# Reading a nanobody interface with a bacterial GYF domain-containing protein

The starting design is a nanobody (VHH) of 117 residues that sits against the strands and neighboring loops of its target, a bacterial GYF domain-containing protein.

Target sequence: MRFWVFDKRTKKILGPYSVERFKAMPGLLTLDTKVAPEGASRVHDWRKVKDVPVLKGLLDAVGTPENPEVVEPDEPTPPPKR

Starting design: QVQLQESGGGLVQPGGSLRLSCAASGSSFSDNALGWYRQAPGKQRELVAAITAFGIPNYADSVKGRFTISRDNAKNTVYLQMNSLKPEDTAVYYCTALSARDLEMYWGQGTQVTVSS

Backbone model:
């Protein structure tokens, strides 16, 4: 399952990223970050991370940044799974 | 509102190449994610490739290594270079933009790609 991300700091769309990809980018998400499933096409399909159990669980495990300044300034080429 | 217009579709032999282009107008292009979806007869629409506002691509497994998405923010244009085409790539290809302004996905009208012997 992959998710689109609205990055409120830059006002840009990122993704779609898998949960594993989010684990590799600590600080990208906060509880208030808006995300949508890859198949979503409408504004009402967007949810905050706190309302998406698999993503909220990820943040609970690593702590939640209060002010998400993290942007993907130099995203590595996504490795294919081997 | 975003308006999208595809070009570059057509008929090609297996192993051939096509380059799709999509011109966008409307909301701020550089903030949006852009993509290409395809739909073959009798199949569900699938994401082929997407490119983030920072230019980071993602691909469906079925096209990795053969297709390349790119964007030119100065021309408000997204491209899909399709190499080593197979009959299985036959579909209508849709350009998309996921707008950072309103969080809605906008779609072009589609362009037919046919890969046939």

All three binding loops take part. In CDR1, Asp31 forms a salt bridge with target Lys12, and Ala33 rests on target Trp4 and Ile13. CDR2 lies along the target from Thr10 to Gly15. CDR3 covers target Trp4, Phe6, Ile13 and Trp46, along with the stretch from Ser41 to Val43. From the framework, Leu47 meets target Pro16 and Glu38.

The structures here are computed rather than measured, so every effect on binding is a prediction. Each mutant is made from and compared with the reference, meaning the best design so far.

## 1. N32D

Binder Asn32, in CDR1, only grazes target Ile13. Following N32D, the binder is predicted to bind more tightly, and this mutant becomes the reference.

Asp32 makes the same marginal contact, and binder Ala53 loses its backbone hydrogen bond to target Ile13. The contacts do not explain the gain, although a negative charge may suit a target strand that carries Lys11 and Lys12.

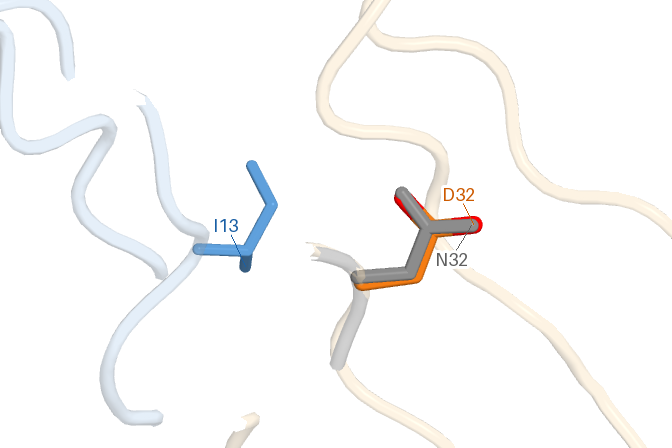
N32D beside target Ile13, with the old side chain in gray, the new one in orange and the target in blue. Dashes in these pictures mark polar contacts in a single prediction; only those that persist from model to model count as bonds in the text.

## 2. N58L

Binder Asn58, in CDR2, rests on target Pro16 and hydrogen-bonds to target Arg21 and the backbone of Gly15. Modeled binding after N58L moves downward, so the reference stands.

Leu58 trades all of these for contact with target Arg2. A leucine side chain cannot form hydrogen bonds, which probably accounts for the loss.

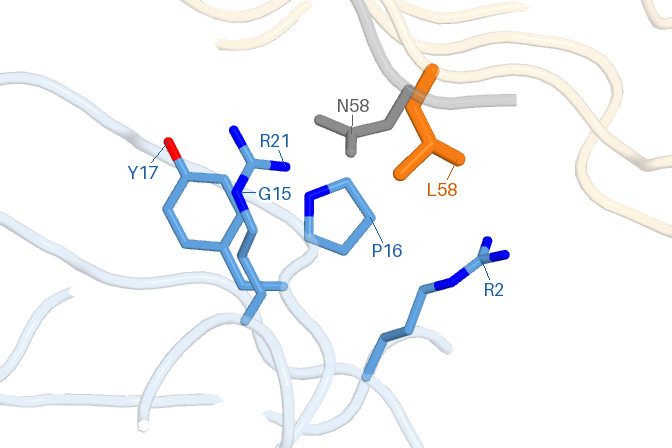
N58L with target Arg2, Gly15, Pro16, Tyr17 and Arg21.

## 3. E104I

E104I changes a CDR3 glutamate that lies against target Arg42 and Val43 and hydrogen-bonds to the Val43 backbone. What follows is a predicted impairment of binding, and Glu104 stays.

Ile104 keeps only the packing against Val43, while binder Leu103 loses touch with that target residue. The site seems to favor a hydrogen-bond acceptor, perhaps especially an acidic one beside the arginine.

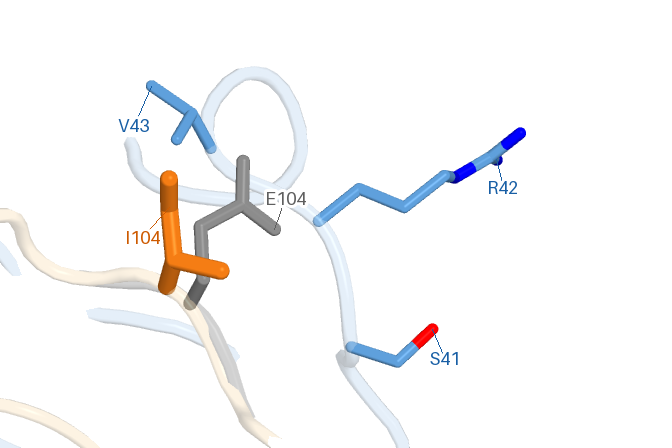
E104I with target Ser41, Arg42 and Val43.

## 4. S30A

Binder Ser30, in CDR1, has only glancing contact with target Lys12. The computed change in binding for S30A is essentially none, and the mutation is not kept.

Ala30 is just as peripheral, suggesting that the serine hydroxyl adds little to the interface.

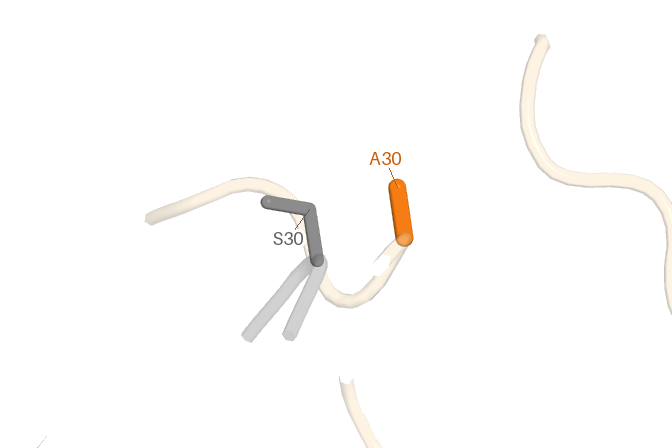
S30A, with no target residue close enough to be drawn.

## 5. A100W

Binder Ala100, in CDR3, sits against target Ile13. With A100W, the predicted hold on the target is about the same, and the reference is retained.

Trp100 reaches target Phe6 and Lys11 as well as Ile13. Binder Leu103 gains a backbone hydrogen bond to target Val43, while binder Asp31 loses its own to target Ile13. Gains and costs may cancel: covering more surface need not improve a design.

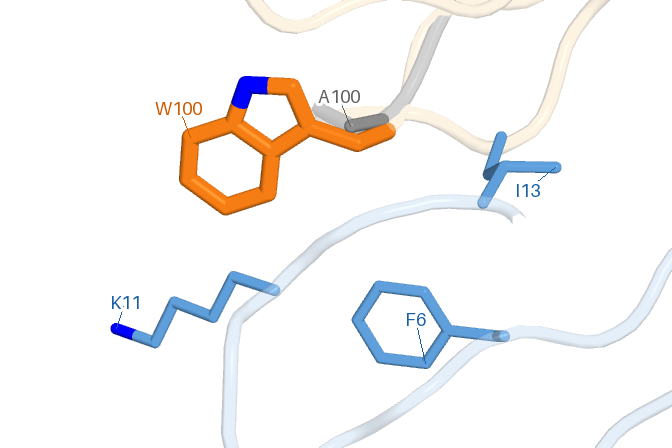
A100W with target Phe6, Lys11 and Ile13, the old binder laid onto the new pose.

## 6. A100P

The reference still has Ala100 against target Ile13. Following A100P, the binder is expected to bind more tightly, and the new reference carries N32D/A100P.

Pro100 touches target Phe6, Lys12 and Ile13. Elsewhere, target Arg2 gains a salt bridge with binder Asp61 but also comes near the like charge of binder Lys64, and binder Asp31 loses its backbone hydrogen bond to target Ile13. Proline may succeed where tryptophan made no difference because it adds compact nonpolar contact while stiffening the loop.

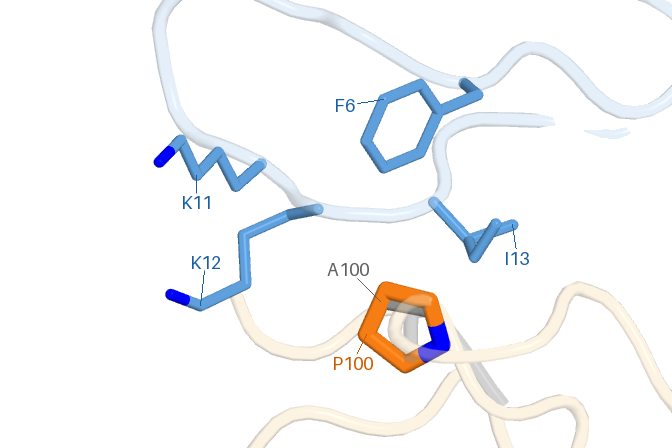
A100P with target Phe6, Lys11, Lys12 and Ile13.

## 7. M105R

Binder Met105, in CDR3, contacts target Trp4 and Ser41 and shares a backbone hydrogen bond with the latter. After M105R, modeled binding falls below that of the reference, so methionine remains.

Arg105 preserves these contacts and adds a hydrogen bond to the backbone of target Ala40, so the contacts alone do not explain the decline. One possibility is that partly burying a charge costs more than the new bond repays.

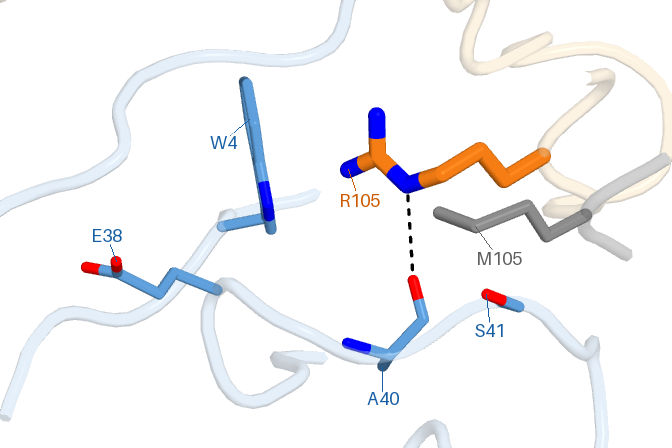
M105R with target Trp4, Glu38, Ala40 and Ser41.

## 8. D102N

D102N removes the charge from a CDR3 aspartate that merely brushes target Val43. The prediction is no appreciable effect on binding, and the reference keeps Asp102.

Asn102 likewise stays at the fringe, where charge appears to matter little.

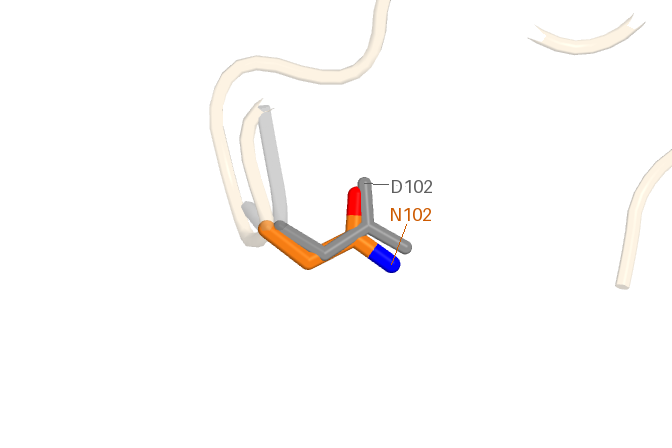
D102N, with no target residue near enough to be shown.

## 9. L103A

Binder Leu103, in CDR3, nestles among target Phe6, Val43 and Trp46, and its backbone hydrogen-bonds to that tryptophan. For L103A, the computed change in binding is a large decrease, and the mutant is dropped.

It cannot be placed reliably on the target, so its contacts are unknown. Cutting leucine back to a methyl group probably leaves an important hydrophobic patch uncovered.

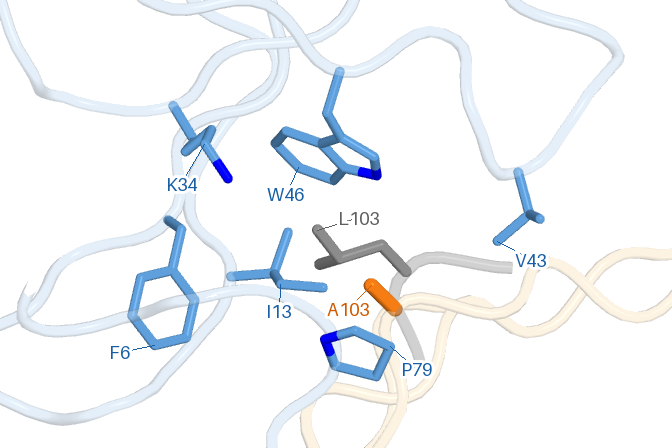
L103A with target Phe6, Ile13, Lys34, Val43, Trp46 and Pro79.

## 10. T52Y

Binder Thr52, in CDR2, leans on target Leu14. With T52Y, the predicted hold on the target loosens greatly, and threonine is retained.

No trustworthy bound arrangement emerges. A plausible reading is that tyrosine is too bulky for a spot where CDR2 runs close to the target strand.

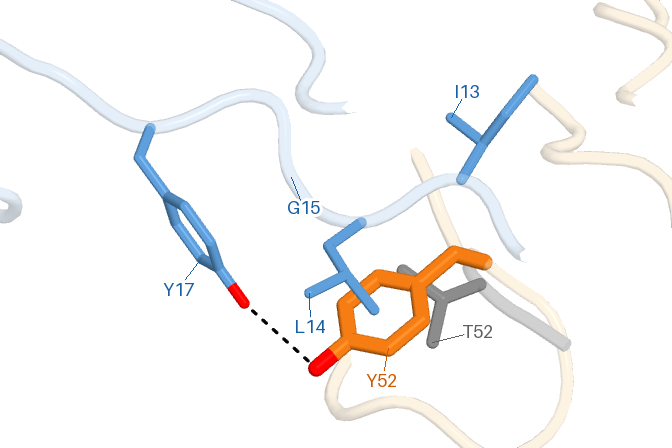
T52Y with target Ile13, Leu14, Gly15 and Tyr17.

## 11. L103F

This mutation returns to binder Leu103, seated against target Phe6, Val43 and Trp46. Following L103F, the binder is predicted to bind about as tightly as the reference, which stays in place.

Phe103 keeps the leucine's contacts, reaches target Lys34 and adds a backbone hydrogen bond with target Val43. Taken with L103A, this suggests that the position needs a substantial hydrophobic side chain, and that leucine is already large enough.

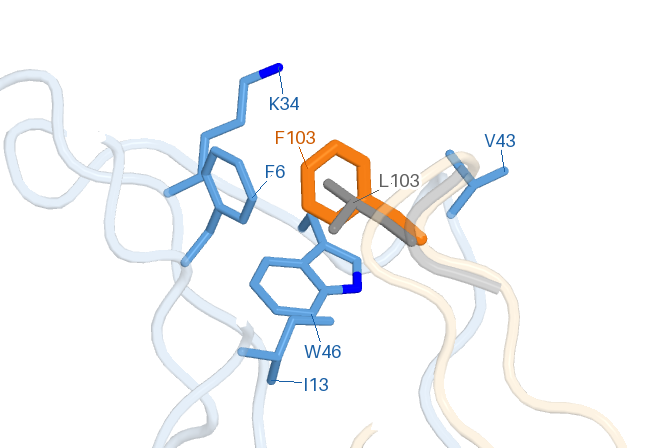
L103F with target Phe6, Ile13, Lys34, Val43 and Trp46.

## 12. L98M

Binder Leu98, in CDR3, fits against target Trp4, Ile13 and Trp46. Modeled binding after L98M moves down, and the mutation is discarded.

Met98 touches the same residues, so the contacts offer no explanation. Branched leucine may match the surface better, or the more flexible methionine may give up more freedom on binding.

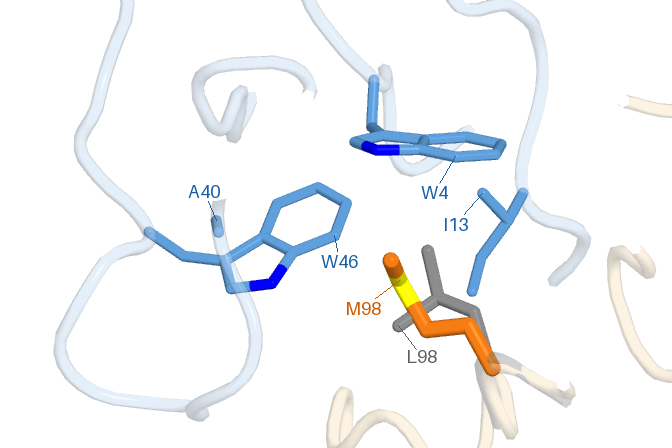
L98M with target Trp4, Ile13, Ala40 and Trp46.

## 13. P100D

P100D replaces the binder proline that contacts target Phe6, Lys12 and Ile13. The predicted result is severely impaired binding, so Pro100 stays.

The mutant's position on the target is uncertain. Alanine, tryptophan and proline are all accommodated here, so size is an unlikely cause. More probably, a carboxylate is poorly tolerated against target Phe6 and Ile13, even with a lysine nearby.

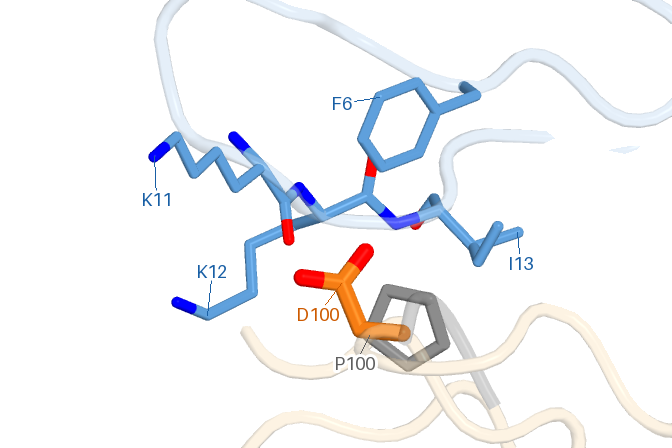
P100D laid onto the earlier design's pose, with target Phe6, Lys11, Lys12 and Ile13.

## 14. D31W

Binder Asp31, in CDR1, lies against target Lys12 and forms a salt bridge with it. The computed effect of D31W is a steep decrease in binding, and the reference is unchanged.

There is no dependable model of this complex. Tryptophan removes the charge pairing and adds considerable bulk, and either could be responsible.

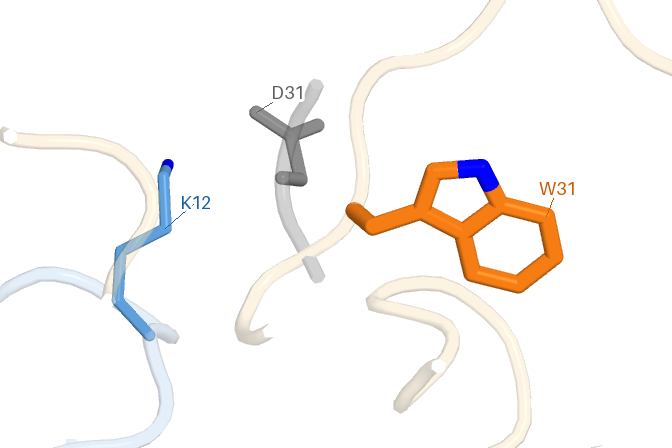
D31W laid onto the earlier design's pose, with target Lys12.

## 15. A33V

Binder Ala33, in CDR1, faces target Trp4 and Ile13. With A33V, the predicted hold on the target tightens, and the reference becomes N32D/A33V/A100P.

Val33 has the same partners, and binder Leu47 now also reaches target Trp4. Binder Thr52 loses contact with target Leu14, while target Arg2 loses both its salt bridge to binder Asp61 and its closeness to binder Lys64. Valine's extra methyl groups probably fill space over the hydrophobic surface, though these other shifts may contribute.

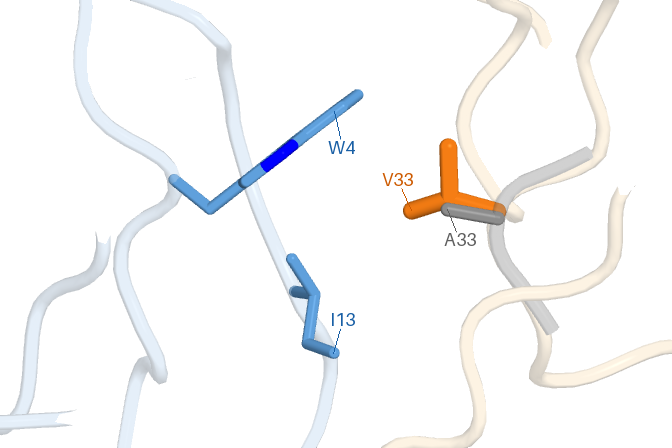
A33V with target Trp4 and Ile13.

## 16. I56P

Binder Ile56, in CDR2, only skims target Pro78 and Pro80. Following I56P, the binder is expected to bind far less tightly, and the mutation is not kept.

Pro56 makes no consistent target contact. Binder Asp31 and Ala53 lose their packing against target Lys12, and binder Asn58 loses its hydrogen bond to the backbone of target Gly15. Proline restricts the backbone and lacks an amide hydrogen, so it probably distorts CDR2 and disturbs contacts well beyond its own.

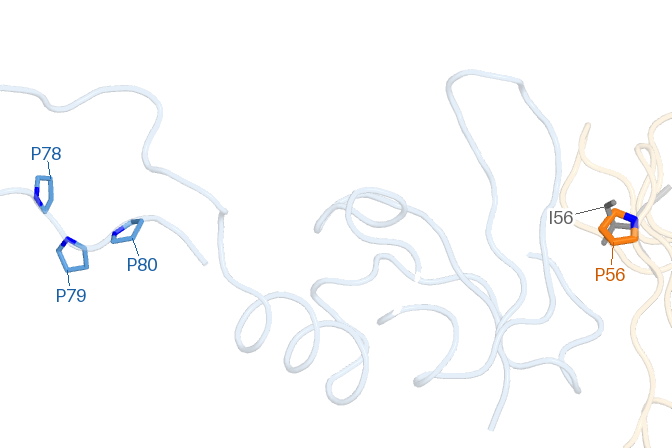
I56P with target Pro78, Pro79 and Pro80.

## The final design

The best design is N32D/A33V/A100P. It is predicted to bind far better than the starting design, and its interface is modeled with confidence.

Final sequence: QVQLQESGGGLVQPGGSLRLSCAASGSSFSDDVLGWYRQAPGKQRELVAAITAFGIPNYADSVKGRFTISRDNAKNTVYLQMNSLKPEDTAVYYCTALSPRDLEMYWGQGTQVTVSS

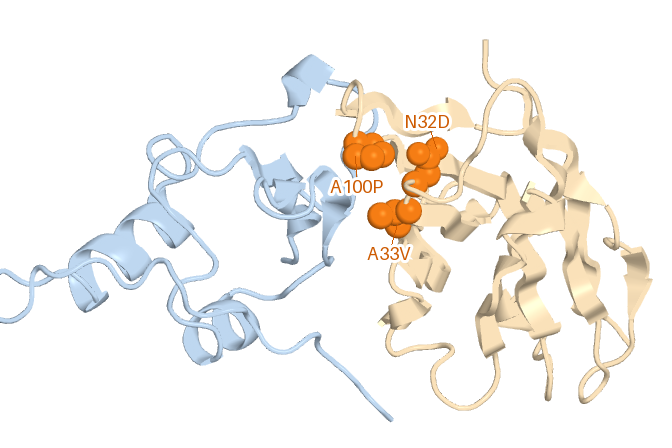
The whole final complex, with the target in pale blue, the binder in pale orange and the side chains changed by N32D/A33V/A100P as orange spheres.

## What this target wants from a binder

The predictions favor well-fitted nonpolar side chains over target Trp4, Phe6, Ile13, Val43 and Trp46. On the binder, that means valine over alanine at 33, leucine over methionine at 98, proline at 100, and leucine or phenylalanine at 103. At 105, methionine is preferred to arginine.

Around this core, they favor specific polar partners: binder Asp31 for the charge of target Lys12, and binder Asn58 and Glu104 for the backbones of target Gly15 and Val43, respectively. Aspartate is also preferred at binder position 32, despite little direct contact. Binder positions 30 and 102 tolerate the conservative mutations tried, without benefit.

The binder changes that the predictions argue against are shrinking 103 to alanine, placing an acid at 100, and swapping the polar groups at 58 or 104 for hydrocarbon. They also disfavor bulky aromatics at 31 and 52, and proline at 56, where a residue that hardly meets the target may still support the loop that does.